# Side-chain substitutions in a nanobody directed at an Amycolatopsis DUF222 protein

The starting design is a 120-residue nanobody, modelled against a DUF222 domain-containing protein from Amycolatopsis, possibly a single domain of it. All structures and effects on binding described here are computed, and none has been measured.

Target: MKPSPRRAHTIARDLLSLTRSGEADRLATALVSTASPTRQGPALDDVVERLVDTFSLAAKDRRRSLRIREPFTLRLRDPAGMTVRPDKLDPRVAAIARAIAASVRDDTDTCADQIGEACGNADLAQRIRVLAHCLVWTSDLLSADTTAYPPVLSCLDGPHPHRPQ

Starting nanobody: QVQLQESGGGLVQAGGSLRLSCAASGSIFIILTMGWYRQAPGKQRELVAHSSFTGSTEYADSVKGRFTISRDNAKNTVYLQMNSLKPEDTAVYYCNADALLGILGGADYWGQGTQVTVSS

Predicted structure:
């Protein structure tokens, strides 16, 4: 029996709200809870799908408003602010980027396949990494100036700029 | 809030070994990026070793091959195994934790530090 779609939507919305408000301890607890295997909650794929859809709808609206005609692209930065090349992404995070691009072009089959790649056979740390990137990227897009395109998105892996060598 | 407690420091002869431990409070240990920093008298705090929540590790050039960072999720503890110690390794060693860069506003959590002294 499939978990309720309304429950995945509520969880995704609440996680995103916590991300955007900067409530660090509450977000961390909710991330661990959501990423943990559970008999009663929605599958990770369903929550990720809601976040990809949220990003995609906002990106489409932004592109329409700015009359963007080029193919969809992302700009990625590591914690040190350096450009992240696609071949340096964690494979599951790269799958999320591909799911977003597919969703923006209305390729629902590719989007679903990529979400499956991101979430399938993942341990808890991998599930948290996927979910955290979905949240941070969606938050980055929603917080950007409505005239800014393409959005610059934060990758959570990489060197930390605040730490001396 | 995350609270960090270091242990395992002390006095050791050059060429010796020590293992530092950092116990983290709270249920969010699995999502912490944990690191060790050190500060010698009159010097700036510097990175020693770093373990991301995804399992990636990073080491300062001066300790590569001698120091190893590891984690025990059952004990909410990160370790720094320090081998072939040199007098230049003498410093206060601090544990650092950072949960989800960007989401937490860049806020770090720090331990109180543990003294490591390497005698000639």
């Amino acid at each position: 029996m499939k978990p309720s779609p309304r429950r995945a939507h509520t969880i995704a919305r609440d996680l995103l709200s916590l991300t955007r408000s900067g409530e660090a301890d509450r977000l961390a607890t909710a991330l661990v809870s959501t990423a943990s295997p559970t008999r009663q909650g929605p599958a990770l794929d369903d929550v990720v799908e809601r976040l990809v859809d949220t990003f995609s709808l906002a990106a489409k609206d932004r592109r329409r408003s700015l009359r963007i005609r080029e193919p969809f692209t992302l700009r990625l930065r590591d914690p040190a602010g350096m450009t992240v090349r696609p071949d340096k992404l964690d494979p599951r995070v790269a799958a999320i980027a591909r799911a977003i691009a597919a969703s923006v072009r209305d390729d629902t089959d590719t989007c679903a396949d990529q979400i499956g790649e991101a979430c399938g056979n993942a341990d808890l740390a991998q599930r948290i990494r996927v979910l955290a990137h979905c949240l941070v990227w969606t938050s980055d897009l929603l917080s950007a100036d409505t005239t800014a395109y393409p959005p610059v998105l934060s990758c959570l892996d990489g060197p930390h700029p605040h730490r001396p060598q | 809030q995350v609270q960090l407690q270091e242990s395992g420091g002390g006095l050791v002869q050059a060429g010796g070994s020590l293992r530092l431990s950092c116990a983290a409070s709270g249920s969010i240990f699995i999502i912490l990026t944990m690191g060790w920093y050190r500060q010698a008298p009159g010097k700036q705090r510097e990175l020693v070793a770093h373990s991301s929540f995804t399992g990636s590790t990073e080491y300062a050039d001066s300790v590569k091959g001698r120091f190893t960072i590891s984690r025990d999720n059952a004990k909410n503890t990160v370790y720094l195994q320090m081998n072939s110690l040199k007098p230049e390794d003498t410093a206060v060693y601090y544990c650092n934790a950072d949960a989800l860069l960007g989401i937490l506003g860049g806020a770090d959590y720090w331990g109180q530090g543990t003294q490591v002294t390497v005698s000639s």

Numbering runs sequentially along each chain, without an antibody scheme. In CDR1, I28, I30 and I31 lie against a helical patch formed by target A28 and I128. In CDR2, H50 meets target H160 and T54 hydrogen-bonds to target R129. CDR3 places L101 against target P79 and H160, I103 against V136, and L104 against A24. From the framework, Q1 makes a backbone hydrogen bond to target D25, and Y37 rests on target R163 and P164.

Each design applies one or two substitutions to the nanobody that is the running best.

## 1. Positions 31 and 100

With I to P at position 31 and L to F at position 100, the design is predicted to bind worse. I31 covered target A28 and I128, while L100 only grazed target L31, A132 and L156. The variant cannot be placed reliably. Proline may distort CDR1, or phenylalanine may crowd CDR3, but the effects cannot be separated.

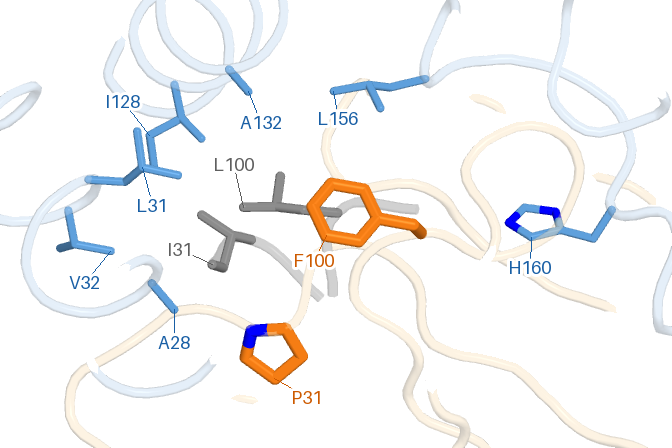
I31P and L100F on the earlier pose near target A28, I128 and L156, with old side chains gray, new ones orange and target residues blue. In every panel, a dashed line is a polar contact in that particular model; only those that persist from model to model count as bonds in the text.

## 2. Position 56

S to F at position 56 ranks worse. The CDR2 serine had no consistent partner on the target, and the variant has no dependable pose, so the contacts leave the result unexplained.

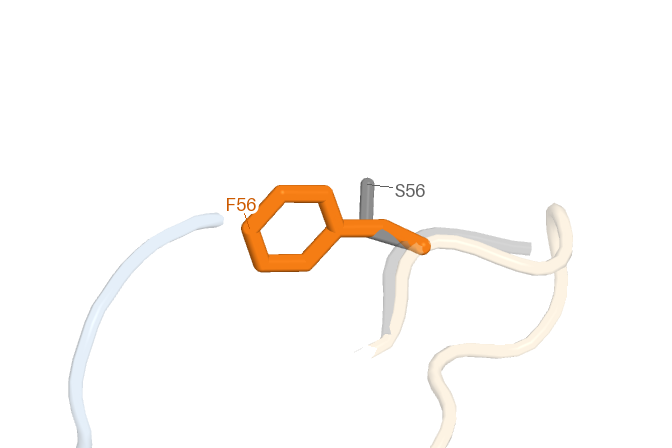
S56F on the earlier pose, with no target residue near enough to draw.

## 3. Position 50

H to Y at position 50 is expected to enhance affinity, and this design becomes the running best. Tyrosine keeps the histidine's contact with target H160 and adds hydrogen bonds to the backbone of G158 and H160. Its longer reach probably lets the hydroxyl engage this target loop.

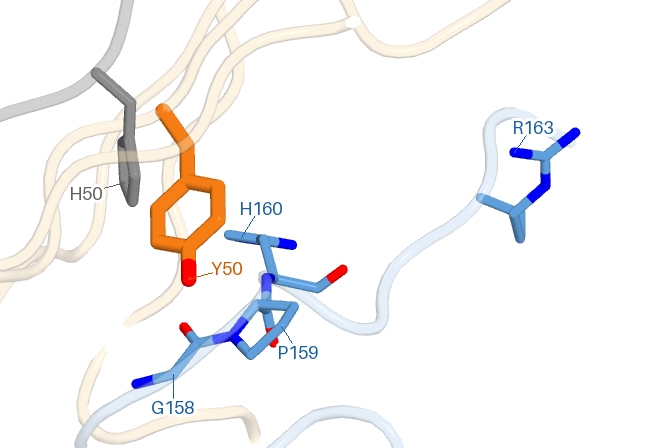
H50Y beside target G158, P159 and H160.

## 4. Positions 31 and 103

Combining I to S at position 31 with I to Q at position 103 gives a design expected to be a much weaker binder. The isoleucines sat against target A28 and V136, respectively, and no reliable pose remains. Polar side chains plausibly suit these nonpolar surfaces poorly, although neither substitution is tested alone.

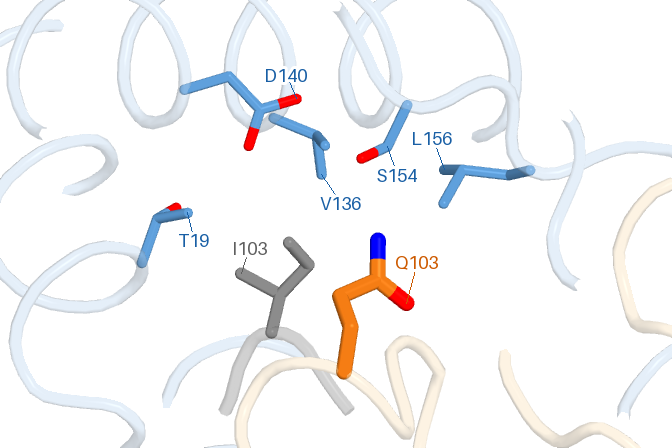
I103Q near target T19, V136 and L156.

## 5. Position 101

L to K at position 101 comes out behind in the prediction. In the running best, leucine nestles against target P79 and L156. Lysine finds no lasting contact and the nanobody shifts, suggesting that a charge is unwelcome on this hydrophobic patch.

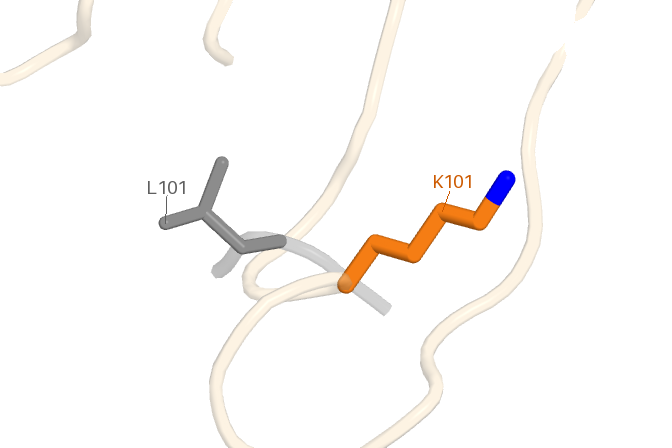
L101K with the old binder laid onto the new pose, and no target residue near enough to draw.

## 6. Positions 56 and 101

S to F at position 56, together with L to F at position 101, is predicted to bind better, and both are carried forward. Where serine brushed target G158, F56 lies against G158 and P159. F101 retains target P79 and L156 and extends to H160 and P161. Hydrogen bonds also appear from binder T54 to the target L156 backbone and from binder D98 to target H160.

Aromatic rings stack well on proline, which may explain the fit. Since F56 alone ranked worse in design 2, any benefit from it appears to depend on Y50, F101 or both.

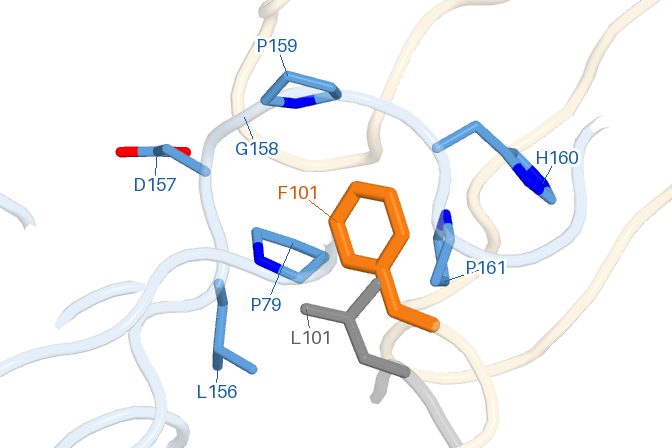
L101F among target P79, L156, H160 and P161.

## 7. Position 101

F to I at position 101 ranks far worse. Isoleucine only skims target P79 and L156 and loses H160 and P161. The nanobody moves, giving up the T54 bond to target L156, and new contacts from binder R45 and W110 to target Q165 do not compensate. Hydrophobicity alone seems insufficient here without the breadth of the ring.

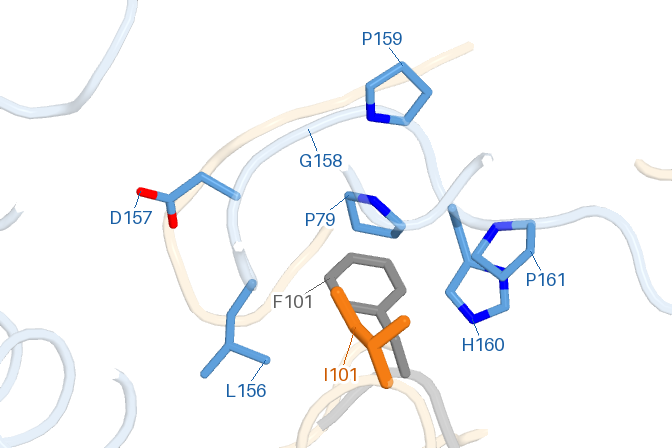
F101I near target P79, L156, H160 and P161.

## 8. Position 50

Reverting Y to H at position 50 is expected to reduce affinity sharply. Tyrosine touched target P159 and H160 and bonded to the backbone of G158 and H160. With histidine the pose becomes uncertain, so this background appears to rely on those interactions.

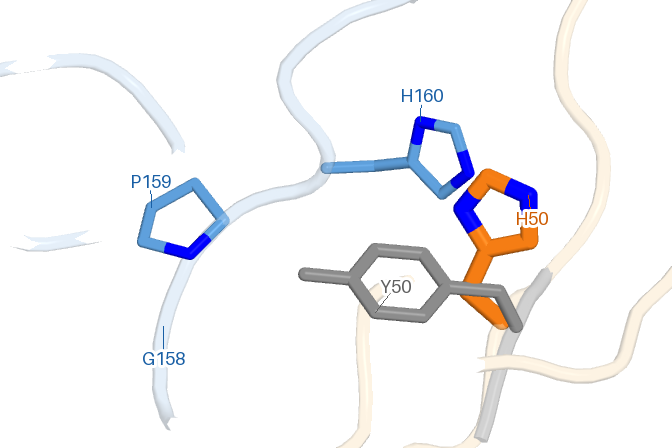
Y50H on the earlier pose beside target G158, P159 and H160.

## 9. Position 27

S to K at position 27 falls far behind in the prediction. Serine sat against target A28, whereas lysine merely grazes V32. Binder I30 and I31 gain contacts with target A125 and I128, but I28 leaves target A24, F53 leaves A132, and T54 loses its bond to L156. The long, charged side chain may unsettle the seating of CDR1.

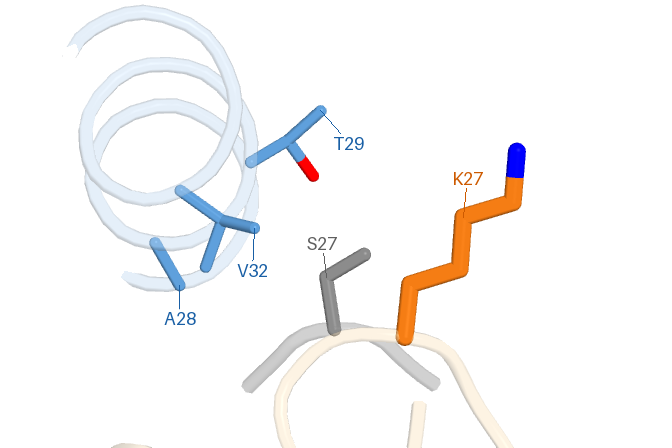
S27K near target A28, T29 and V32.

## 10. Position 104

The design with L to T at position 104 is expected to be a weaker binder. Leucine spanned target T19, G22, A24 and L27, while the shorter, more polar threonine reaches only G22 and A24. The pose shifts, and binder T54 and F101 both lose their interactions with target L156, despite new contacts from I30, I31 and L100. Leucine's bulk probably helps hold CDR3 in place.

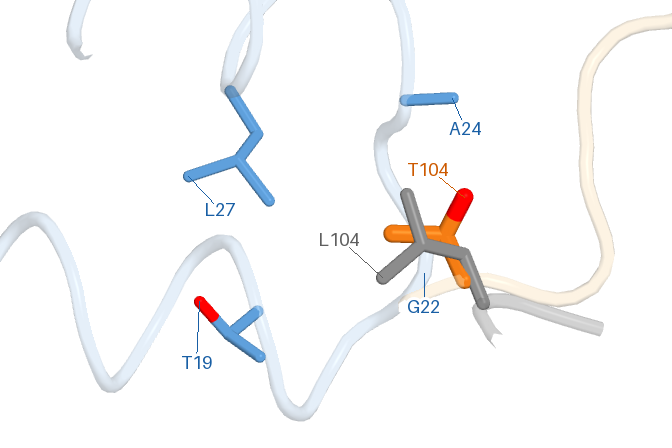
L104T near target T19, G22, A24 and L27.

## 11. Positions 33 and 50

T to L at position 33, paired with Y to Q at position 50, is predicted to bind much worse. Both original residues engaged target H160. The nanobody now adopts another pose, with L33 against target L124, A125 and I128 and Q50 scarcely reaching A125. A lost grip on the H160 loop is a likely cause, though it cannot be assigned to either substitution.

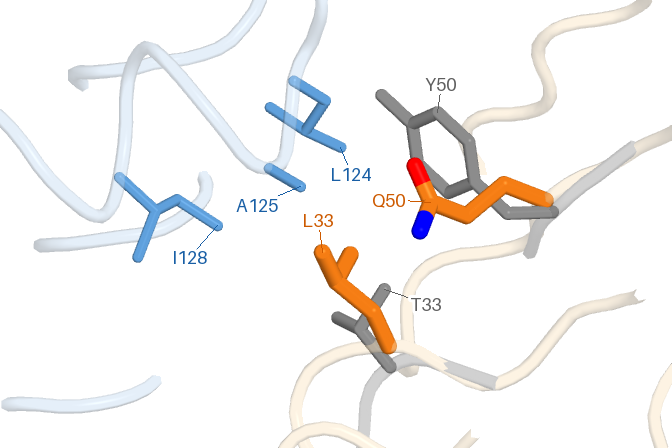
T33L and Y50Q near target L124, A125 and I128, with the old binder laid onto the new pose.

## 12. Position 100

L to T at position 100 ranks worse. Leucine made only glancing contact with target L27, V136 and L156, and threonine does the same with A24. The pose nevertheless shifts, with the same losses at binder I28, F53 and T54 as in design 9 and similar gains at I30 and I31. Direct contacts explain little here; L100 may instead support the shape of CDR3.

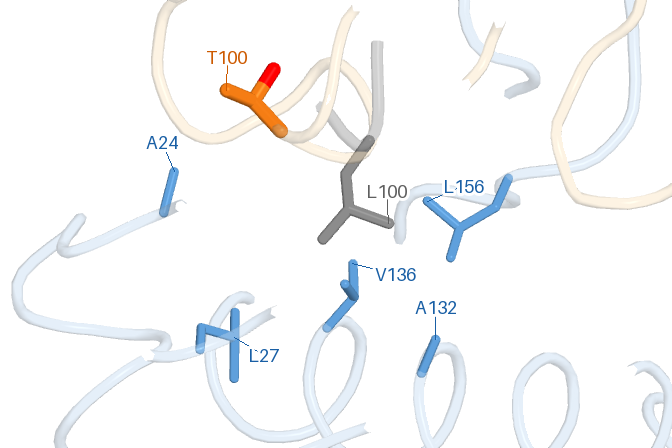
L100T near target A24, L27, V136 and L156.

## 13. Positions 30 and 50

I to Y at position 30, with Y to H at position 50, comes out ahead in the prediction and becomes the running best. Y30 keeps target V32 and I128 and adds L124. H50 still touches target H160 but lacks tyrosine's backbone bonds and its contact with P159. Binder E58 now bonds to the H160 backbone, D98 lies against H160, and T54 lies against target L156.

Design 8 differs only in having isoleucine at position 30 and fared far worse, so Y30 makes the difference. Its larger ring may anchor CDR1 well enough that Y50 is no longer needed.

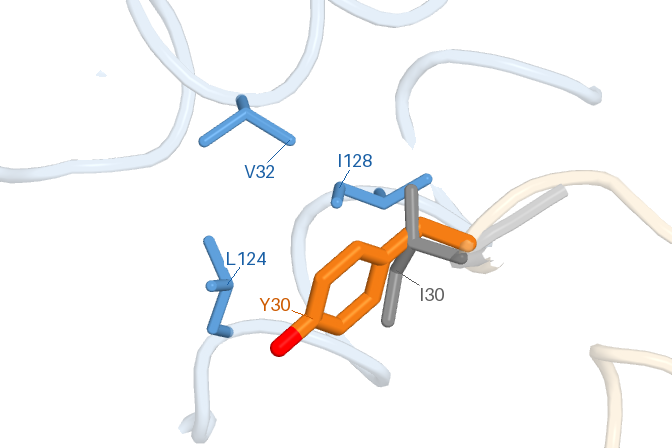
I30Y against target V32, L124 and I128.

## 14. Position 27

S to H at position 27 leaves predicted binding about the same, and serine is retained. Histidine keeps target A28 and V32 and adds T29, while binder D98 gains a salt bridge to target R163. Additional contacts evidently need not improve a prediction.

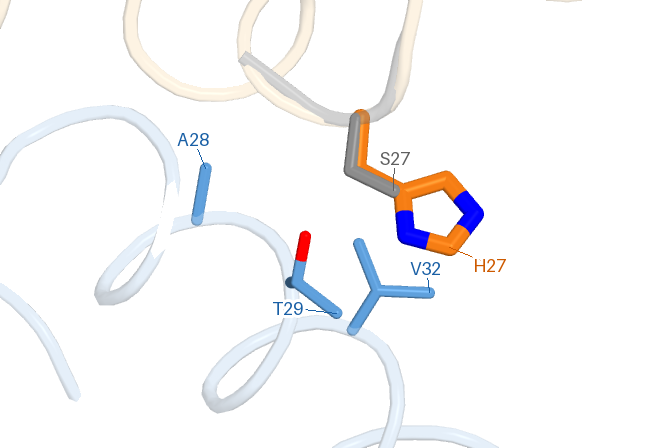
S27H beside target A28, T29 and V32.

## 15. Position 54

T to M at position 54 is expected to give a stronger binder and joins the running best. Threonine touched target R129, L156 and D157 and hydrogen-bonded with each. Methionine surrenders those bonds and the L156 contact, but keeps R129 and D157 and reaches D90 and H133. Neighboring binder F53 leaves target A132 for R129, where it makes a backbone hydrogen bond. A long, flexible side chain may fill this site better, despite its polar lining.

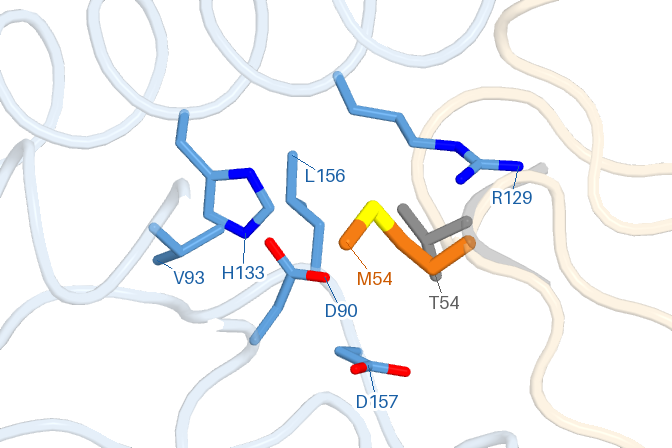
T54M among target D90, R129, H133 and D157.

## 16. Positions 56 and 101

F to P at position 56 and F to G at position 101 together rank far worse. The rings covered target P79, L156 and the stretch from G158 to P161, and neither replacement holds a stable contact. As the pose shifts, binder S27, T33 and M54 lose target V32, H160 and H133, respectively. Lost surface and altered backbone flexibility could both contribute.

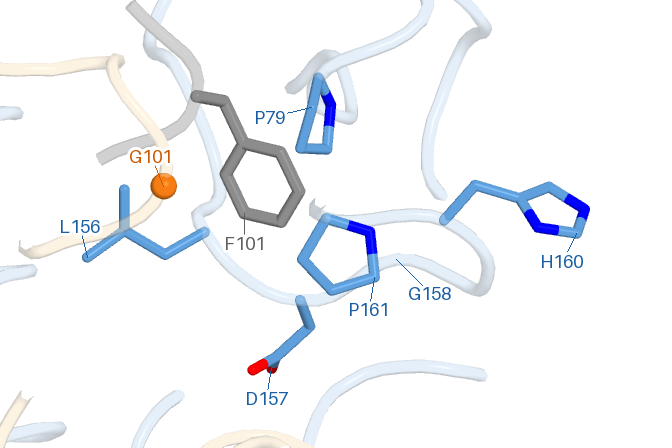
F101G near target P79, L156, H160 and P161.

## 17. Positions 56 and 101

F to I at position 56 plus F to I at position 101 is expected to reduce affinity greatly. Without the rings against target P79, L156 and G158 to P161, no trustworthy pose emerges. This agrees with design 7, but the separate cost at position 56 is unknown.

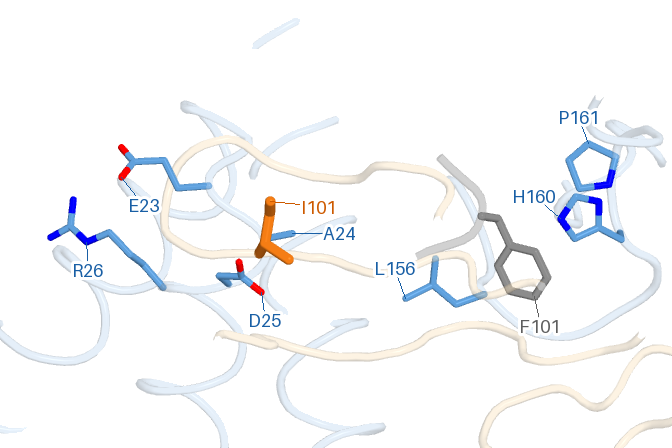
F101I on the earlier pose, with target A24, L156, H160 and P161 among the residues drawn.

## What the predictions favor for this target

The best overall is design 15, which is predicted to bind far better than the starting nanobody, with a confidently modelled interface. It carries I to Y at position 30, T to M at position 54, S to F at position 56 and L to F at position 101.

Final nanobody: QVQLQESGGGLVQAGGSLRLSCAASGSIFYILTMGWYRQAPGKQRELVAHSSFMGFTEYADSVKGRFTISRDNAKNTVYLQMNSLKPEDTAVYYCNADALFGILGGADYWGQGTQVTVSS

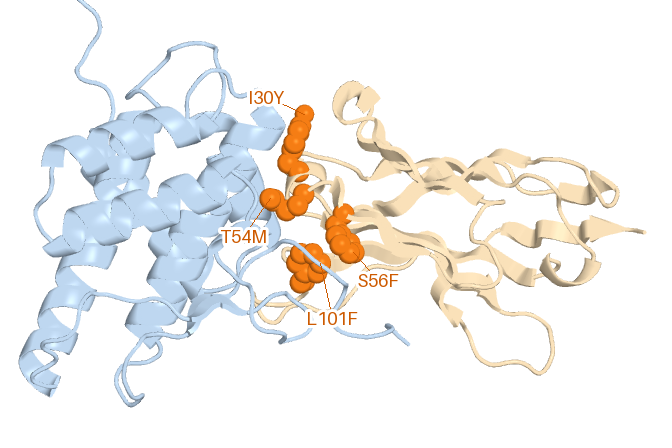
The final complex, with the target pale blue, the binder pale orange and side chains that differ from the start as orange spheres.

On the proline-rich target loop from L156 to P161, the predictions favor aromatic rings, most clearly F101, accompanied by F56. Binder T33, H50, E58 and D98 surround target H160. Tyrosine is preferred at position 50 while position 30 is isoleucine, but histidine serves once Y30 is present.

On the helices, the predictions favor a large ring at position 30 against target V32, L124 and I128, and a flexible methionine at position 54 between R129 and H133. Leucine is preferred to threonine at binder positions 100 and 104. The nonpolar I31 and I103 are also worth keeping, though the evidence comes only from paired substitutions.

The changes to avoid are lysine at position 27 or 101, a smaller side chain in place of F101, and polar replacements for the hydrophobic residues of CDR3. Because the outcomes at positions 50 and 56 vary with the rest of the sequence, each substitution needs to be judged in the design that will carry it.